Editing a minibinder against a protein adenylyltransferase

Target, a protein adenylyltransferase or one domain of it: MKNEELLSKKRAIELWDKNIIALFEVGTFKGLCQIHQYLFQDIFEFAGEIRNVNLSKGNFRFAPILFLKENLIIIEKMPENTFDEIIEKYVEMNVAHPFREGNGRSMRIWLDLILKKNLKLCIDWSKVDKFEYLQAMERSPVNSLEIKHLLKSALTDDINNRQVYMRGIQNSYYYENLYNYDIYKLDE

Starting binder, 66 residues: EEEKEVEYSPEDKKLFKALEPFVASIINFNGDDGDDGDKIAYFLLKLANRIIAFIYKIRDEKKEKQ

The binder's N-terminal loop runs along the target loop from Val53 to Arg61, while its two helices cover target Pro64, Phe67, Ile74 and their neighbors. All structures and binding outcomes here are computed, not measured. Each variant is made from the baseline, the best design so far, and compared with it.

1. E2W+R50H. Binder Glu2, in the loop, grazes target Ser56 to Gly58. Binder Arg50, in helix 2, forms a salt bridge with target Glu92 and hydrogen bonds to the backbone of target Pro141. Placed in the baseline, the pair shifts predicted binding very unfavorably and is dropped. No reliable pose emerges. Histidine's shorter reach and weaker charge may matter, but neither edit is isolated.

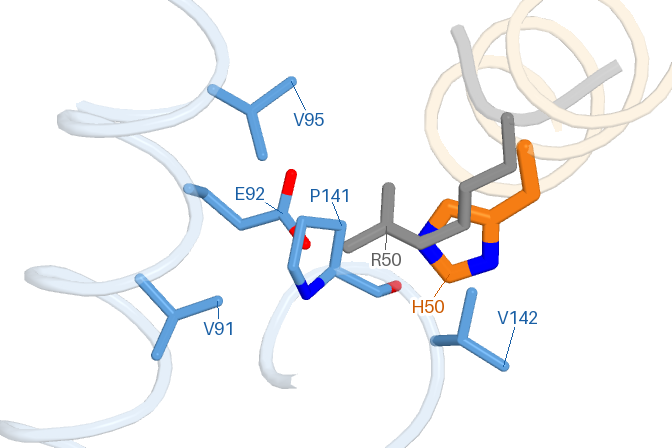
R50H near target Glu92, Val95 and Pro141, with the old side chain gray, the new one orange and target residues blue. These views use one predicted model apiece and draw its polar contacts as dashes; the text follows the consensus of the predictions, so the two can differ.

2. E20S. Binder Glu20, in helix 1, rests against target Leu66. The change leaves predicted affinity about the same and is not kept. Ser20 only brushes target Leu66 and Phe67, so the glutamate's contact probably contributes little.

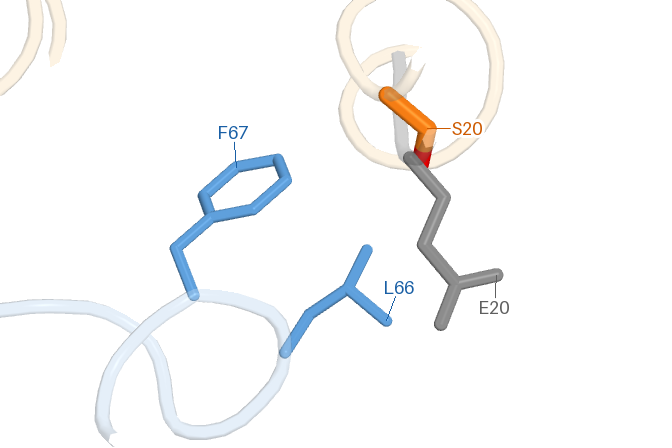
E20S beside target Leu66 and Phe67.

3. V6E+I26R. Binder Val6 pairs its backbone with target Asn54 and also packs against target Leu55 and Arg61. Binder Ile26, in helix 1, touches target Ile74. The edits render the binder far less potent in prediction and are discarded. The complex has no dependable pose. Both put charge into a nonpolar contact, and either could be responsible.

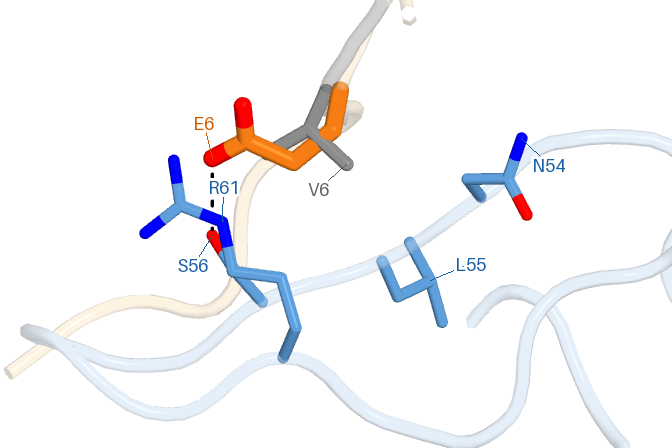
V6E with target Asn54, Leu55, Ser56 and Arg61.

4. E2K+I27R. Binder Glu2 skims the target loop, and binder Ile27, in helix 1, lies against target Glu70, Ile73 and Ile74. The pair shifts predicted binding favorably and becomes the baseline. Arg27 forms a salt bridge with target Glu70 while still packing on both isoleucines, whereas Lys2 hardly makes contact. Arginine's long stem and charged tip seem suited to this mixed surface, though its share of the gain is untested.

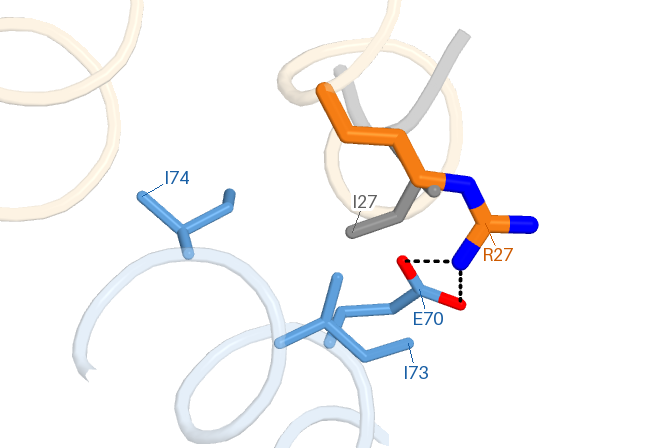
I27R with target Glu70, Ile73 and Ile74.

5. Y8W+F16M. Binder Tyr8, in the loop, packs against target Asn54 and Arg61, and binder Phe16, in helix 1, covers target Pro64 and Phe67. The change sharply decreases predicted affinity and is set aside. Trp8 hydrogen bonds to target Asn54 but trades Arg61 for Pro64, and Met16 trades target Phe67 for Leu66. New salt bridges elsewhere apparently fail to offset the altered packing.

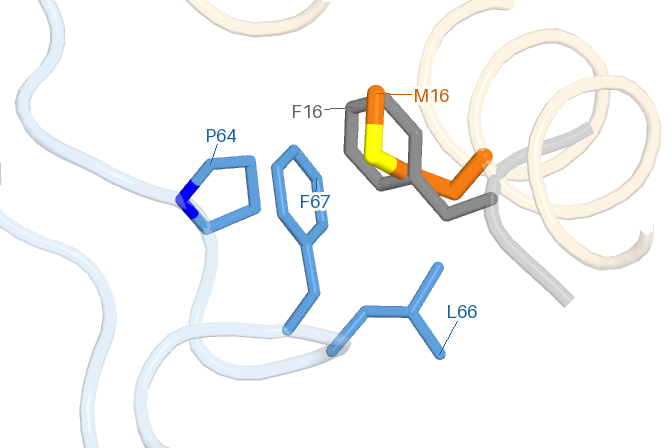
F16M with target Pro64, Leu66 and Phe67.

6. E5F+K17L. Binder Glu5, in the loop, touches target Val53 and forms a salt bridge with target Arg100. Binder Lys17, in helix 1, just reaches target Leu66. The edits render the binder less potent in the model and are dropped. Phe5 packs against target Val53 and Leu55, and Leu17 against target Leu66. The lost salt bridge may outweigh this added nonpolar contact.

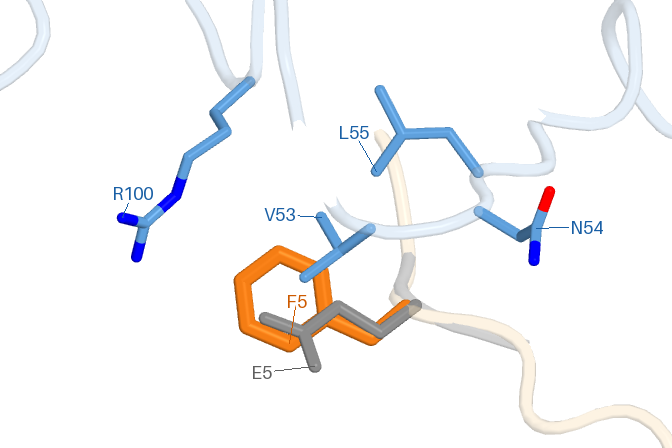
E5F with target Val53, Leu55 and Arg100.

7. F16A+N49F. Binder Phe16 sits on target Pro64 and Phe67. Binder Asn49, in helix 2, hydrogen bonds to target Asn71 and Glu92 and touches Val95. The pair shifts predicted binding unfavorably, so the baseline stands. Ala16 has little contact left, and Phe49 lies against target Phe67 and Asn71 without hydrogen bonding. Removing one ring or accommodating the other could explain the decline.

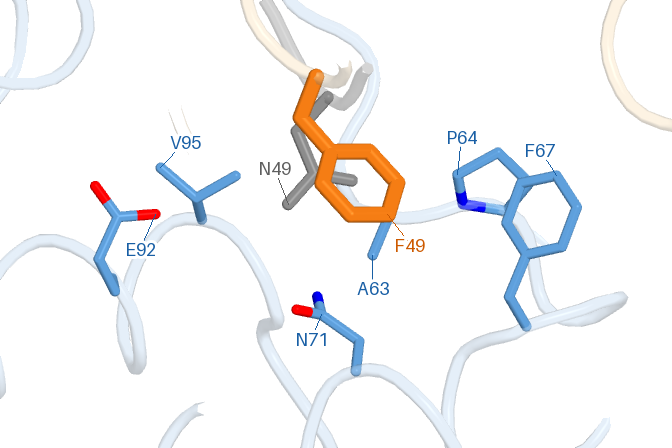
N49F among target Phe67, Asn71, Glu92 and Val95.

8. E7K+I26V. Binder Glu7, in the loop, grazes target Arg61, and binder Ile26 contacts target Ile74. The change decreases predicted affinity and is not kept. Val26 still reaches target Ile74, but Lys7 finds no stable partner, and the salt bridge from binder Glu5 to target Arg100 disappears. A positive charge near the target's arginines may unsettle the loop, although the smaller valine could also contribute.

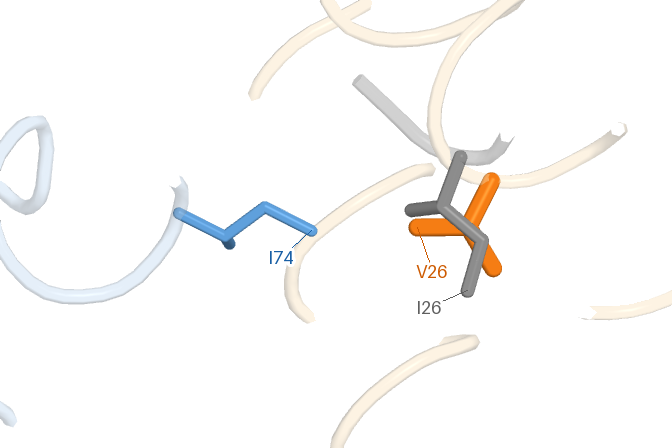
I26V beside target Ile74.

9. E1M. Binder Glu1, at the N-terminus, hydrogen bonds to the backbone of target Gly58. The edit is predicted to render the binder much less potent and is discarded. Met1 packs against target Lys57 and Gly58 without that bond, and several contacts elsewhere are lost. These changes do not clearly explain so large an effect.

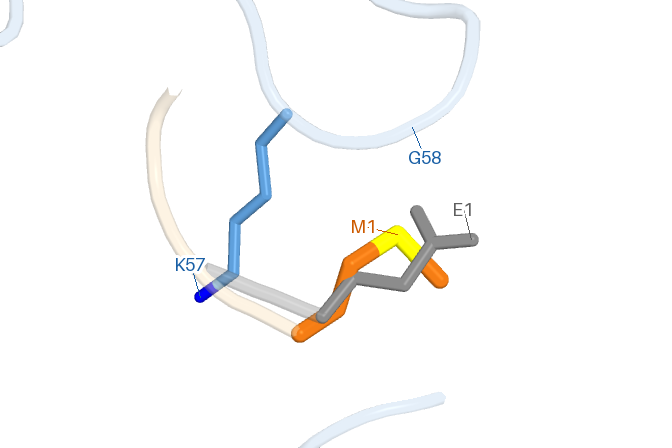
E1M with target Lys57 and Gly58.

10. Y8W. Binder Tyr8 lies against target Asn54 and Arg61. Placed alone in the baseline, the edit shifts predicted binding very unfavorably and is dropped. Trp8 keeps both partners and adds a hydrogen bond to Asn54, yet helix 1 loses contacts with target Leu66 and Ile74. The larger ring may disturb how the binder sits, and could by itself account for variant 5.

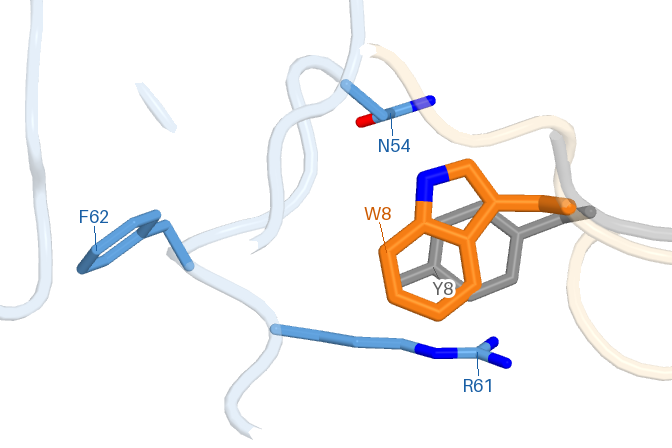
Y8W with target Asn54, Arg61 and Phe62.

11. Y42D. Binder Tyr42, in helix 2, packs against target Ile74, Lys77, Met78 and Pro79, and hydrogen bonds to the Lys77 backbone. The change increases predicted affinity and is carried forward. Asp42 still touches target Ile74 and forms a salt bridge with target Lys77, which also lies near the like-charged binder Arg27. Farther off, binder Lys2 pairs with target Glu101, while binder Val23 and Ile26 lose packing. Charge complementarity, perhaps with a resettled pose, seems worth more here than the ring's broad contact.

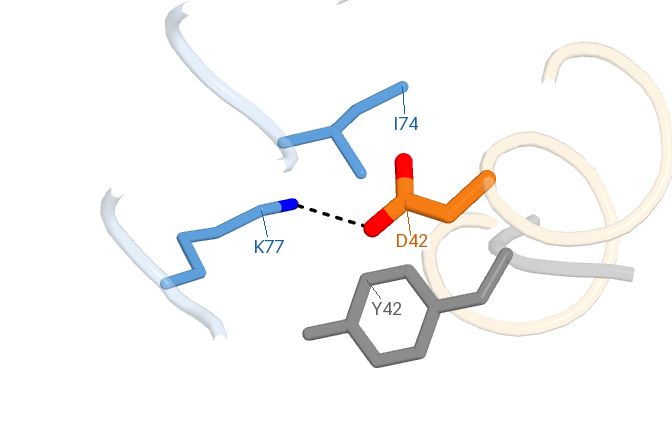
Y42D with target Ile74 and Lys77, the old binder laid onto the new pose.

12. E64Q. Binder Glu64, near the end of helix 2, only grazes target Asn59. The edit renders the binder neither more nor less potent in prediction, and the baseline stays. Gln64 hydrogen bonds to target Asn59, but a bond at the rim probably gains little over one to water.

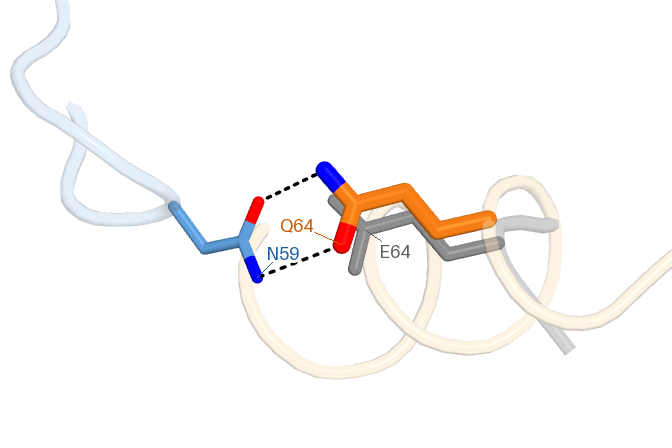
E64Q beside target Asn59.

13. E3Y+R50H. Binder Glu3, in the loop, touches target Leu55 and hydrogen bonds to target His97. Binder Arg50 links target Glu92 and Pro141. The pair shifts predicted binding very unfavorably and is set aside. Tyr3 keeps the His97 bond and spreads onto target Lys57, Phe62 and Glu101, but binder Lys2 loses its salt bridge to Glu101. His50 retains the Pro141 bond and meets target Glu92 through a hydrogen bond instead of a salt bridge. Weaker charge pairing is a plausible cause, and R50H is shared with variant 1.

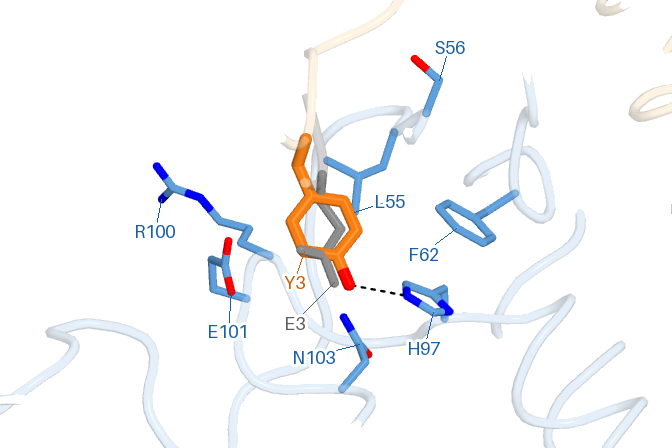
E3Y with target Leu55, Phe62, His97 and Glu101.

14. L19F+N49I. Binder Leu19, in helix 1, contacts target Phe67, and binder Asn49 touches target Ala63 and hydrogen bonds to Asn71. The change increases predicted affinity and becomes the baseline. Phe19 stays on target Phe67, while Ile49 packs against target Ala63, Pro64, Phe67 and Asn71. Fuller coverage of this nonpolar patch probably helps, though neither edit is tested alone. Variant 7 also gave up the Asn49 bonds, but with a bulkier replacement and without binder Phe16.

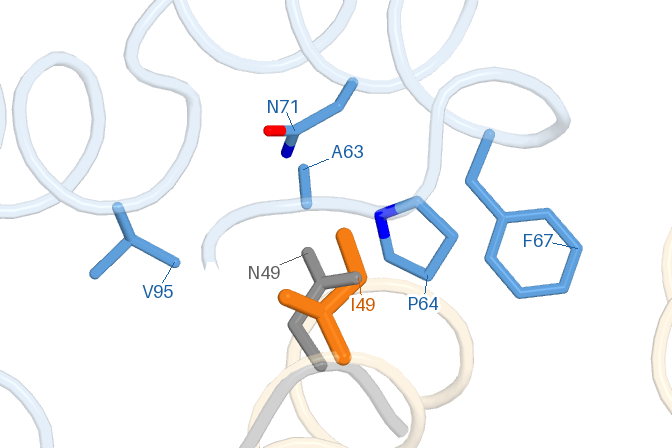
N49I among target Ala63, Pro64, Phe67 and Asn71.

15. E1M+E3I. Binder Glu1 hydrogen bonds to the target Gly58 backbone, and binder Glu3 to target His97. The edits leave predicted potency about the same and are not kept. Met1 packs against target Lys57 and Gly58, Ile3 against target Leu55, Lys57 and Phe62, and binder Lys2 gains a backbone bond to Gly58. These may replace the lost bonds. The cost of E1M in variant 9 thus seems to depend on context.

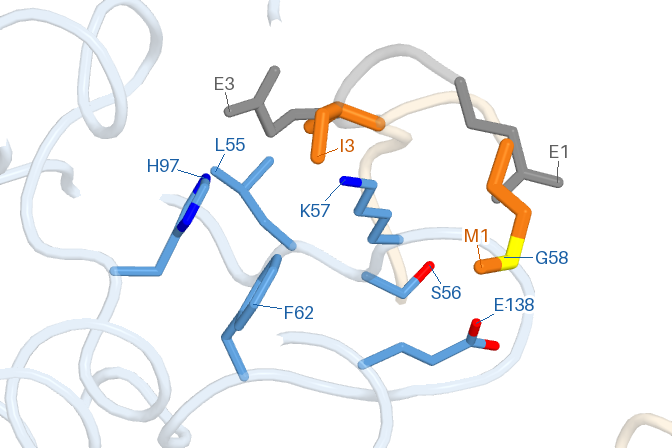
E3I and E1M with target Leu55, Lys57, Gly58, Phe62 and His97.

16. R50S+E61Q. Binder Arg50 engages target Glu92 and Pro141, while binder Glu61, in helix 2, brushes target Asn59. The pair shifts predicted binding unfavorably and is dropped. Ser50 makes no lasting contact, and Gln61 remains peripheral. Losing the arginine is the likelier cause, consistent with both R50H variants, although position 50 is never edited alone.

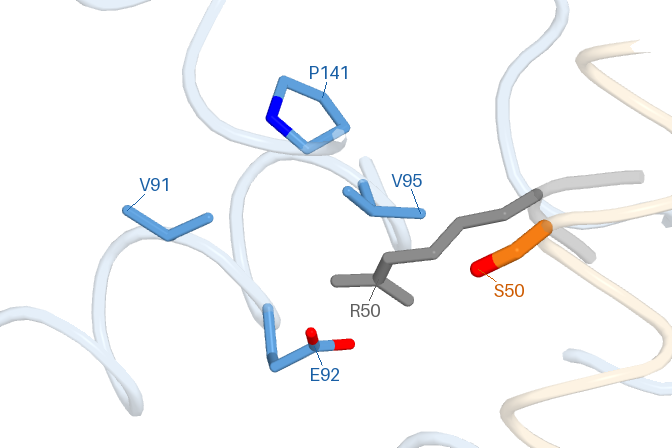
R50S with target Glu92, Val95 and Pro141.

The best design is variant 14, carrying E2K+L19F+I27R+Y42D+N49I. It is predicted to bind far better than the start, with a confidently modelled interface.

Final binder: EKEKEVEYSPEDKKLFKAFEPFVASIRNFNGDDGDDGDKIADFLLKLAIRIIAFIYKIRDEKKEKQ

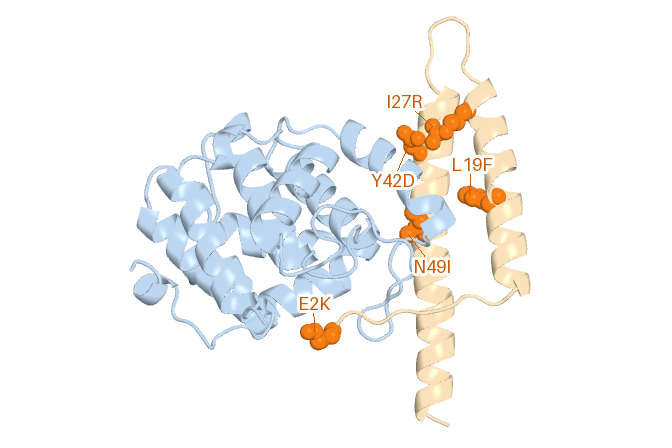
The final complex, with the target pale blue, the binder pale orange and side chains that differ from the start as orange spheres.

Against this target, the predictions favor a nonpolar center flanked by matched charges. Binder Phe16, Phe19 and Ile49 cover the patch around target Pro64 and Phe67. Around it, the favored pairs are binder Arg27 with target Glu70, binder Asp42 with target Lys77, and binder Arg50 with target Glu92. Among the retained edits, only Y42D shows its benefit in isolation.

In the binder's loop, the predictions favor keeping the backbone pairing of Lys4 and Val6 with target Ser56 and Asn54, an acid at position 5 facing target Arg100, and tyrosine at 8. Positions 20 and 64 tolerate the polar replacements tried. The clearest edit to avoid is tryptophan at 8, and methionine at 1 is risky. Paired edits also caution against shortening Arg50, removing the Phe16 ring, placing lysine at 7, or charging positions 6 and 26.